Tuning an antibody against a DUF2767 family protein

The starting design is an antibody Fv that lies across the helices of a DUF2767 family protein from Enterobacterales. Its VH CDR-H2 covers a hydrophobic patch, CDR-H3 reaches toward a target loop, and the VL loops rest on a partly charged helix face. All structures and binding effects here come from computation, not experiment.

Target: MQPKEEYQALYDDVCRVIGRAVVMLKESGQPITEQTLRLMLQIHNEQTKDLYLTKIYTTAKRVVG

Starting design, numbered sequentially along each chain: VH: QVQLVQSGAEVKKPGSSVKVSCKASGGSFNSYFLSWVRQAPGQGLEWMGWIIPGYGFTNYAQKFQGRVIITADESSNTAYMELNSLKSEDTAVYYCAKTPYDDDDDDDDDDYWELYIWGQGTMVTVSS VL: DIVLTQTPLSLPVSLGDQASISCRSSQSLQDLFGDTDLHWYLQKPGQSPKLLIYKVSNRASGVPDRFSGSGSGTDFTLKISRVEAEDLGVYFCSQEDFSYILTFGAGTKLELK

Here is the predicted structure of the unmutated complex.
């Protein structure tokens, strides 16, 4: 995979986990805010030891705020 | 490791409610999903909903929306499932189950997102 | 609504037989990262279900290597190379969507002839 394609795959995965966090918050009846999004992403980050997924969740938290 | 211990069997009349407890021992369940799954006699498994106990986020299966309430008490490491307006078809064994939490940082169990730890089940019988 | 269809519903065997259990989904299964969140549980008589295989082909801790999972898209298979008495019970496939809403197949009872 070329570096440009690898970079795009990372951004795609970051967008996917942010999107899931939004859906899960809405389904839980919670407000969708910077704080609740970061919290949902952190909850997922705490449940994995996969280094790639940790990078995705950490990046997503930074993107959100 | 972590064990989930549920409350004892219950016999209920139609129209009443039941509240089943699920206590975690040997660890905490605060940040991880805890699901309730039921099984009618001779039938398959049916997911009812989940909670993220430390944060109180919940999601319910549409079939049970409006009748089920899943809660957790962080101070006692106990989750609860309350099912209201009971009918005879609610006769089932009710299980709590969770994703892994036993985290020593290098434990392979952290690779599981699915229901790994199950309680022993609670029989709820709804009859006249 | 994703439906999981298991076949057969009952699978009579002799000890030492190979066994094969199918789970077919109503639509292709994938998680956010391209993995397939299709899992298998075994429920022995009088016991709670127990995780056997996760994400199609990964054996849970302590599960013997005579159990194997395979499949992709909509068709998934659990195989037991040599059935032992401790393997008898009901096998369920399951899937979870991106919000961790779960669905189970109806179950396959593995029983002695």
């Amino acid at each position: 995979m070329q570096p440009k394609e690898e970079y795009q795959a990372l951004y795609d995965d970051v967008c996917r986990v942010i999107g899931r966090a939004v859906v899960m918050l809405k389904e839980s009846g919670q407000p969708i805010t910077e704080q609740t999004l970061r919290l949902m992403l952190q909850i997922h980050n705490e449940q994995t030891k996969d280094l790639y997924l940790t990078k995705i969740y950490t990046t997503a938290k930074r993107v959100v705020g | 490791q972590v064990q989930l211990v549920q409350s004892g069997a219950e016999v209920k009349k139609p129209g009443s409610s039941v509240k089943v407890s699920c206590k975690a021992s040997g660890g905490s369940f605060n940040s991880y999903f805890l699901s309730w799954v039921r099984q009618a006699p001779g039938q398959g498994l049916e997911w009812m909903g989940w909670i993220i106990p430390g944060y109180g986020f919940t999601n319910y299966a549409q079939k049970f929306q409006g009748r089920v309430i899943i809660t957790a008490d962080e101070s006692s490491n106990t989750a609860y499932m309350e099912l209201n307006s009971l009918k005879s078809e609610d006769t089932a064994v009710y299980y709590c189950a969770k994703t892994p939490y036993d985290d020593d940082d290098d434990d392979d169990d952290d690779d599981y997102w699915e229901l790994y730890i199950w309680g022993q089940g609670t029989m709820v019988t709804v009859s006249s | 609504d994703i439906v999981l269809t298991q076949t057969p519903l009952s699978l009579p065997v002799s000890l030492g037989d190979q066994a094969s259990i199918s789970c077919r989904s109503s639509q292709s299964l994938q998680d956010l990262f391209g993995d397939t969140d299709l899992h298998w549980y075994l429920q022995k008589p009088g016991q709670s279900p127990k995780l056997l295989i996760y994400k199609v082909s990964n054996r849970a801790s302590g599960v013997p290597d005579r159990f194997s999972g395979s499949g992709s898209g909509t068709d998934f298979t659990l195989k037991i190379s040599r059935v032992e008495a401790e393997d008898l019970g009901v096998y369920f496939c399951s899937q979870e969507d991106f919000s961790y809403i779960l669905t189970f197949g109806a179950g396959t009872k593995l029983e002695l002839k």

1. How would VH Ile52 to Phe, VH Asn59 to Gly and VL Phe98 to Ser change the interaction? They are predicted to weaken it greatly. Ile52 packs against target Met40 and Ile43, Asn59 hydrogen-bonds to target Glu27, and Phe98 lies on target Arg20 and Val23. The variant cannot be placed reliably, and no single change can be blamed.

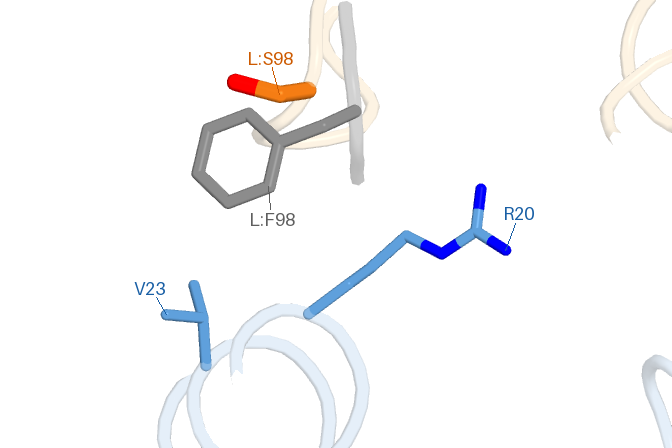
VL Phe98 to Ser, overlaid on the earlier pose by target Arg20 and Val23, with the old side chain gray, the new orange and the target blue. Here and below, any dashes link polar atoms that lie close in one sampled model; a bond that most other predictions lack is treated as absent in the text.

2. What do VH Ser31 to Ala, VH Tyr32 to Arg and VL Phe33 to Thr do to binding? They weaken predicted binding sharply. Ala lacks the hydroxyl that bonds to target Glu46, Arg replaces a ring resting on target Gln47, and Thr is much smaller than the Phe covering target Asp13, Val17 and Leu53. Any of these could matter; no dependable pose emerges.

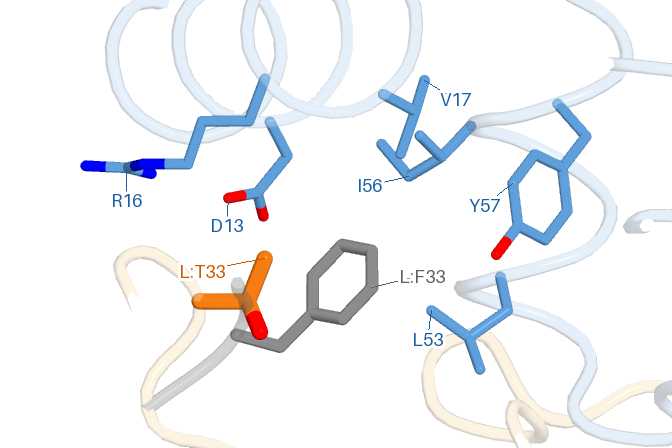
VL Phe33 to Thr, overlaid on the earlier pose near target Asp13, Val17 and Leu53.

3. Would VH Asp105 to Glu, VH Trp113 to Thr and VL Phe98 to Tyr disrupt binding? Yes, modelled binding suffers. Asp105 forms a salt bridge with target Lys49, and Trp113 packs on target His44 and Gln47. Losing that large ring is the most drastic change chemically, but with the pose uncertain, the cause stays open.

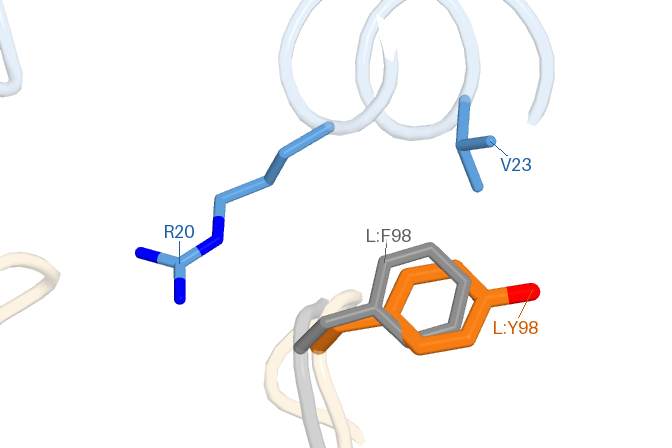
VL Phe98 to Tyr beside target Arg20 and Val23.

4. Suppose VL Phe98 to Asp were present alone. Would this be a poorer binder? Yes, a poorer one by prediction. Asp could in principle pair with target Arg20, but it gives up the ring's packing there and on Val23. The variant finds no convincing placement in this background.

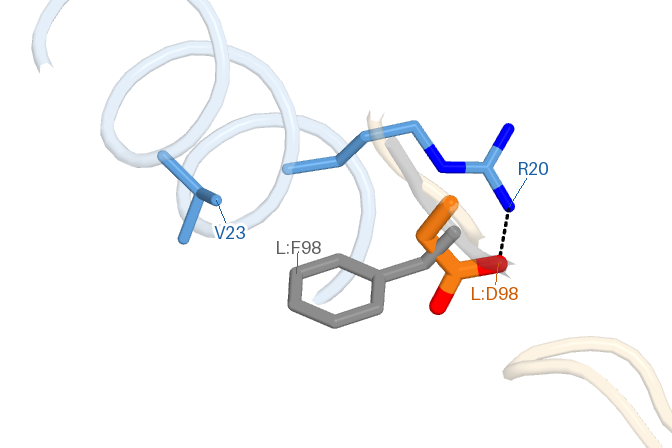
VL Phe98 to Asp beside target Arg20 and Val23.

5. Is the VL Leu32 to Ile variant worse at binding than the starting design? No, it is predicted to be better, and becomes the current lead. Ile packs on the same target residues as Leu: Arg16, Val17 and Arg20. Its branching may fit that surface more snugly, and VH Asp102 also gains contact with target Lys49.

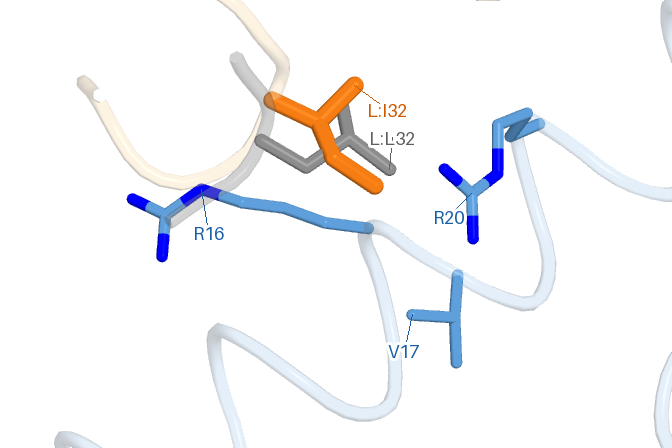
VL Leu32 to Ile against target Arg16, Val17 and Arg20.

6. How is binding affected by VH Phe57 to Arg, VH Asn59 to His and VH Asp111 to Trp? Very negatively, in the model. Phe57 nestles among target residues including Leu25, Leu39 and Met40, an unlikely home for a charge. Asn59 bonds to target Glu27, while Asp111 only grazes target Thr48. The variant has no trustworthy pose, so Arg57 is just a suspect.

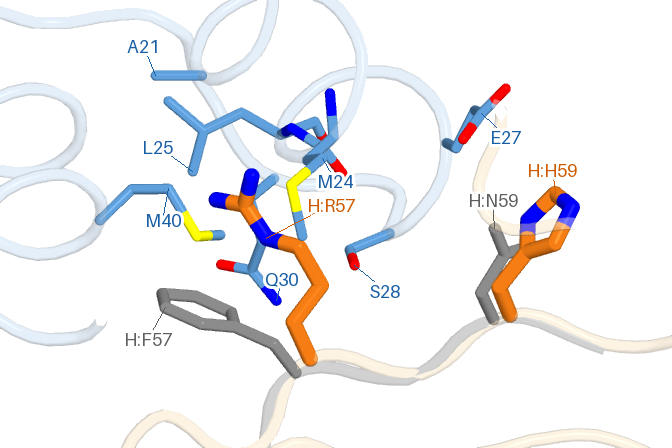
VH Phe57 to Arg and Asn59 to His, overlaid on the earlier pose near target Leu25, Glu27 and Met40.

7. How would VH Tyr55 to Glu change the interaction? It is expected to weaken it severely. Tyr55 packs on target Leu39 and Ile43, and with Glu the binding mode becomes unclear. A carboxylate probably suits those greasy neighbors poorly, especially with target Glu46 nearby.

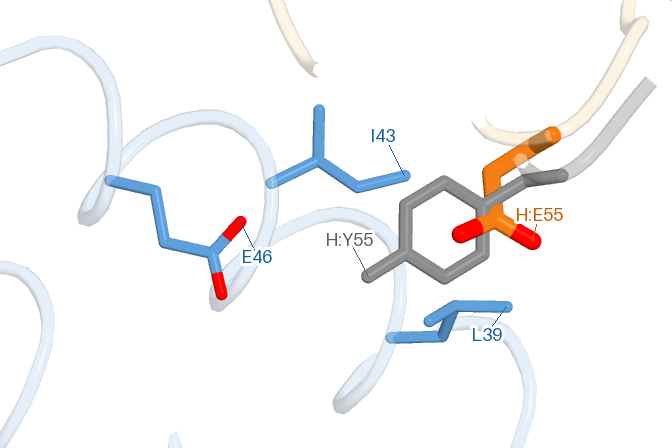
VH Tyr55 to Glu near target Leu39, Ile43 and Glu46.

8. What does VH Ser31 to Thr do to binding? Nothing notable; predicted binding holds steady, and the current lead stays. Ser31 hydrogen-bonds to target Glu46 and, through backbone, to Gln47. Thr makes no lasting contact, and VH Asp102 leaves target Lys49, so these contacts seem dispensable here.

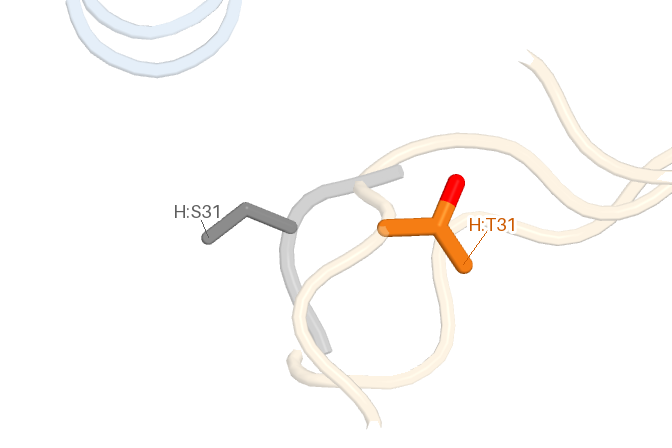
VH Ser31 to Thr, with the old binder overlaid on the new pose and no target residue close enough to draw.

9. Would VH Tyr55 to Leu, VH Thr58 to Ser and VH Asp111 to Glu disrupt binding? Yes, computed binding drops. Leu55 keeps target Leu39 but trades Ile43 for Met40, Ser58 loses the backbone hydrogen bond to target Ser28, and Glu111 makes no stable contact. VH Phe57 also leaves target Ile43, and VH Asn59 stops bonding to target Glu27. New packing elsewhere apparently fails to compensate.

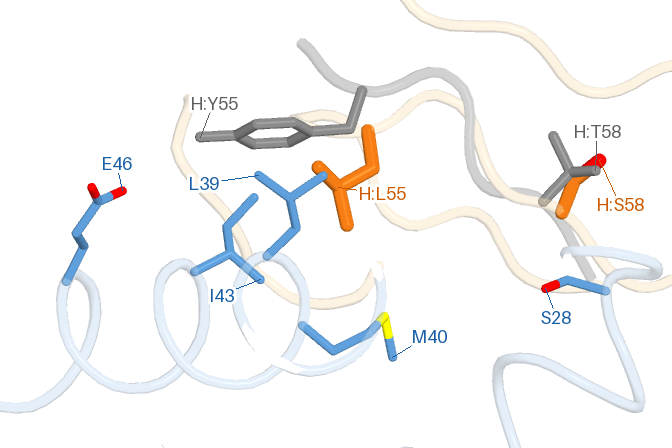
VH Tyr55 to Leu and Thr58 to Ser near target Ser28, Leu39, Met40 and Ile43.

10. Suppose VH Tyr55 to Val, VH Thr99 to Arg and VL Phe98 to Asp were present. Would this be a poorer binder? No, a far better one by prediction, and all three changes carry forward. Val55 keeps the packing on target Leu39 and Ile43. Arg99, like Thr, only brushes target Gln47. Asp98 packs on target Arg20 in place of Phe's contact with Val23, and may benefit from the opposite charge. Yet Asp98 hurt on its own in variant 4, so context seems to matter. The contacts don't explain a gain this large, since some are lost, including VH Trp113 on target His44.

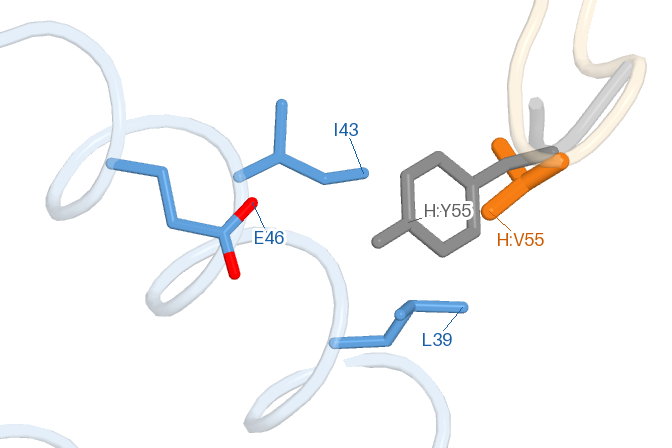
VH Tyr55 to Val near target Leu39, Ile43 and Glu46.

11. Is the variant with VH Asn30 to Gly, VH Ser31 to Thr and VL Tyr100 to Glu worse at binding than the current lead? Yes, it is modelled as worse. Position 30 stays off the target, while Thr31 gains a hydrogen bond to target Glu46, which Ser no longer makes in the current lead. Glu100 forms a salt bridge with target Arg20 but abandons Tyr's packing on Met24 and His44 and its hydrogen bond to His44, plausibly the costly trade.

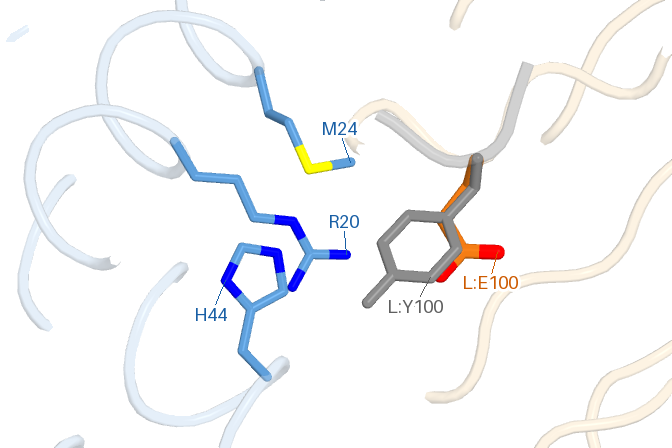
VL Tyr100 to Glu among target Arg20, Met24 and His44.

12. How is binding affected by VH Ser31 to Thr alone in the current lead? It isn't, really, according to the prediction, and the change is not kept. Thr packs against and hydrogen-bonds to target Glu46, where Ser has no steady contact. Such a bond may gain little over bonding to water.

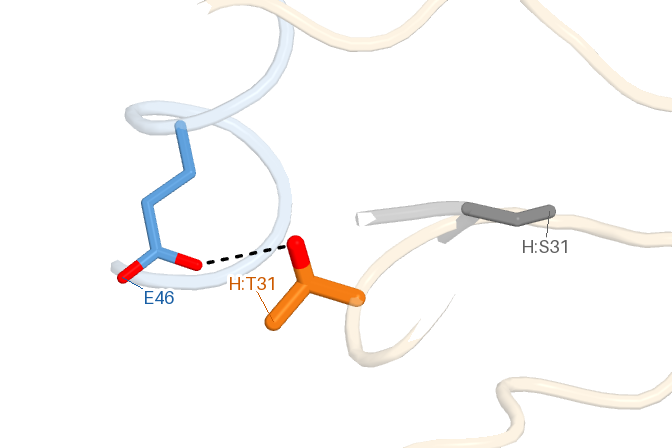
VH Ser31 to Thr beside target Glu46, with the old binder overlaid on the new pose.

13. How would VH Asn30 to Gly, VH Ser31 to Thr and VH Leu115 to Ser change the interaction? They are predicted to strengthen it, and this variant becomes the current lead. Thr31 now packs on target Ile43, bonds to Glu46 and makes a backbone hydrogen bond to Gln47. Positions 30 and 115 have no steady target contact before or after. Since Thr31 alone was neutral, one or both may help indirectly, perhaps by letting the loops settle differently.

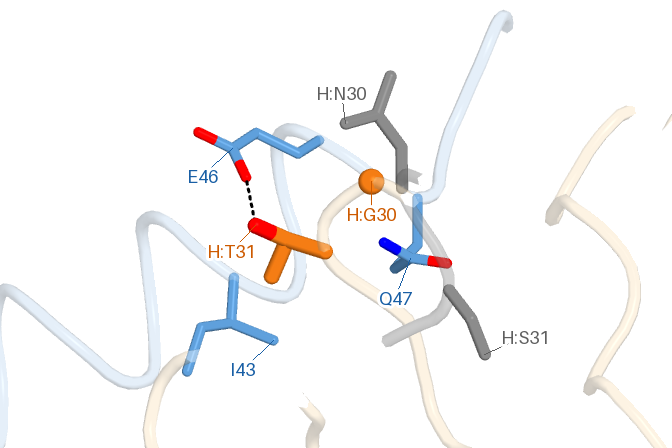
VH Ser31 to Thr and Asn30 to Gly near target Ile43, Glu46 and Gln47, with the old binder overlaid on the new pose.

14. What does VL Tyr100 to Glu alone do to binding? It weakens predicted binding greatly. Tyr hydrogen-bonds to target Arg20 and His44 and packs on Met24 and His44; Glu offers only a salt bridge to Arg20. VH Tyr101 and Asp102 also lose their hold on target Gln47. A charge pair appears to be a poor substitute for a ring that spans this surface.

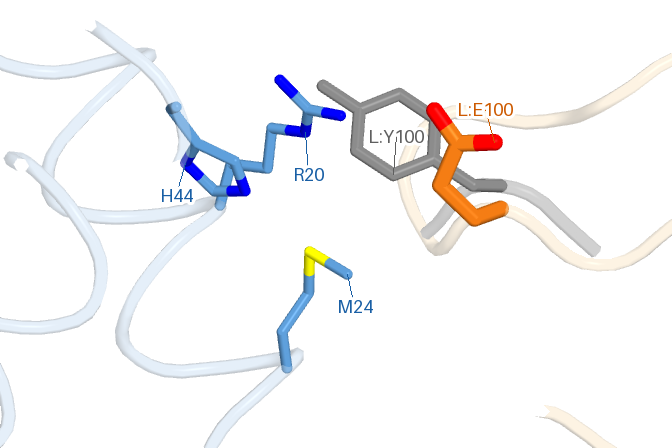
VL Tyr100 to Glu among target Arg20, Met24 and His44.

15. Would VL Ile32 to Gln disrupt binding? Yes, severely in the model. Ile packs on target Arg16, Val17 and Arg20, whereas the Gln variant has no well-defined pose. This spot probably wants a nonpolar partner, since the arginines' long stems can form a greasy surface with Val17.

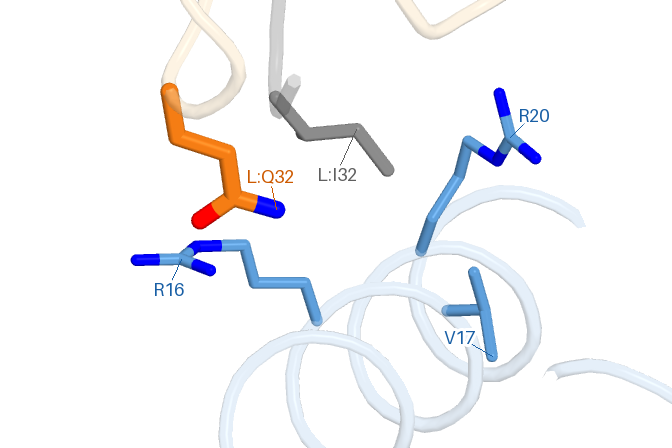
VL Ile32 to Gln, overlaid on the earlier pose near target Arg16, Val17 and Arg20.

The best design overall is variant 13, with a confidently modelled interface and far better predicted binding than the start. It carries VH Gly30, Thr31, Val55, Arg99 and Ser115, plus VL Ile32 and Asp98.

Final design: VH: QVQLVQSGAEVKKPGSSVKVSCKASGGSFGTYFLSWVRQAPGQGLEWMGWIIPGVGFTNYAQKFQGRVIITADESSNTAYMELNSLKSEDTAVYYCAKRPYDDDDDDDDDDYWESYIWGQGTMVTVSS VL: DIVLTQTPLSLPVSLGDQASISCRSSQSLQDIFGDTDLHWYLQKPGQSPKLLIYKVSNRASGVPDRFSGSGSGTDFTLKISRVEAEDLGVYFCSQEDDSYILTFGAGTKLELK

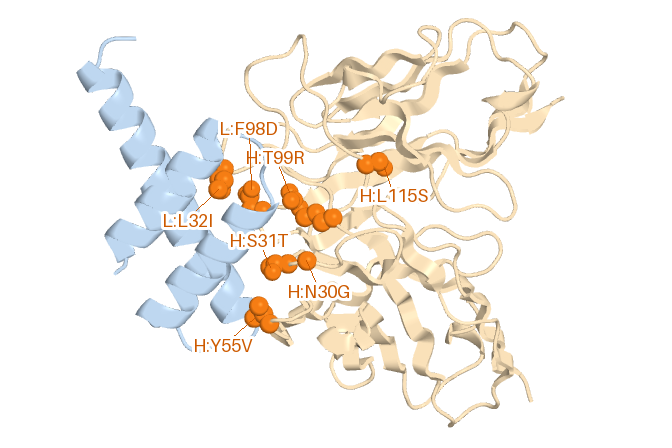
The final complex, with the target pale blue, the binder pale orange and side chains that differ from the start as orange spheres.

For this target, the predictions favor nonpolar cover on two surfaces. VH Phe33, Trp50, Ile52, Val55 and Phe57 together cover target Met24, Leu25, Leu39, Met40 and Ile43, while VL Ile32 and Phe33 cover the area around target Val17. VL Tyr100 supplies both a ring and a hydroxyl among target Arg20, Met24 and His44. Polar contacts complete the interface: VH Thr31 with target Glu46, VH Asp102 with target Gln47 and Thr48, VH Thr58 with target Ser28, and VL Ser99 with target Glu27.

The single changes offer the firmest guidance. They favor Ile over Leu or Gln at VL 32, and argue against Glu at VH 55 or VL 100. Val at VH 55 and Asp at VL 98 are supported only as part of a combination. Above all, the predictions discourage trading hydrophobic packing for a polar or charged group merely because a partner lies nearby.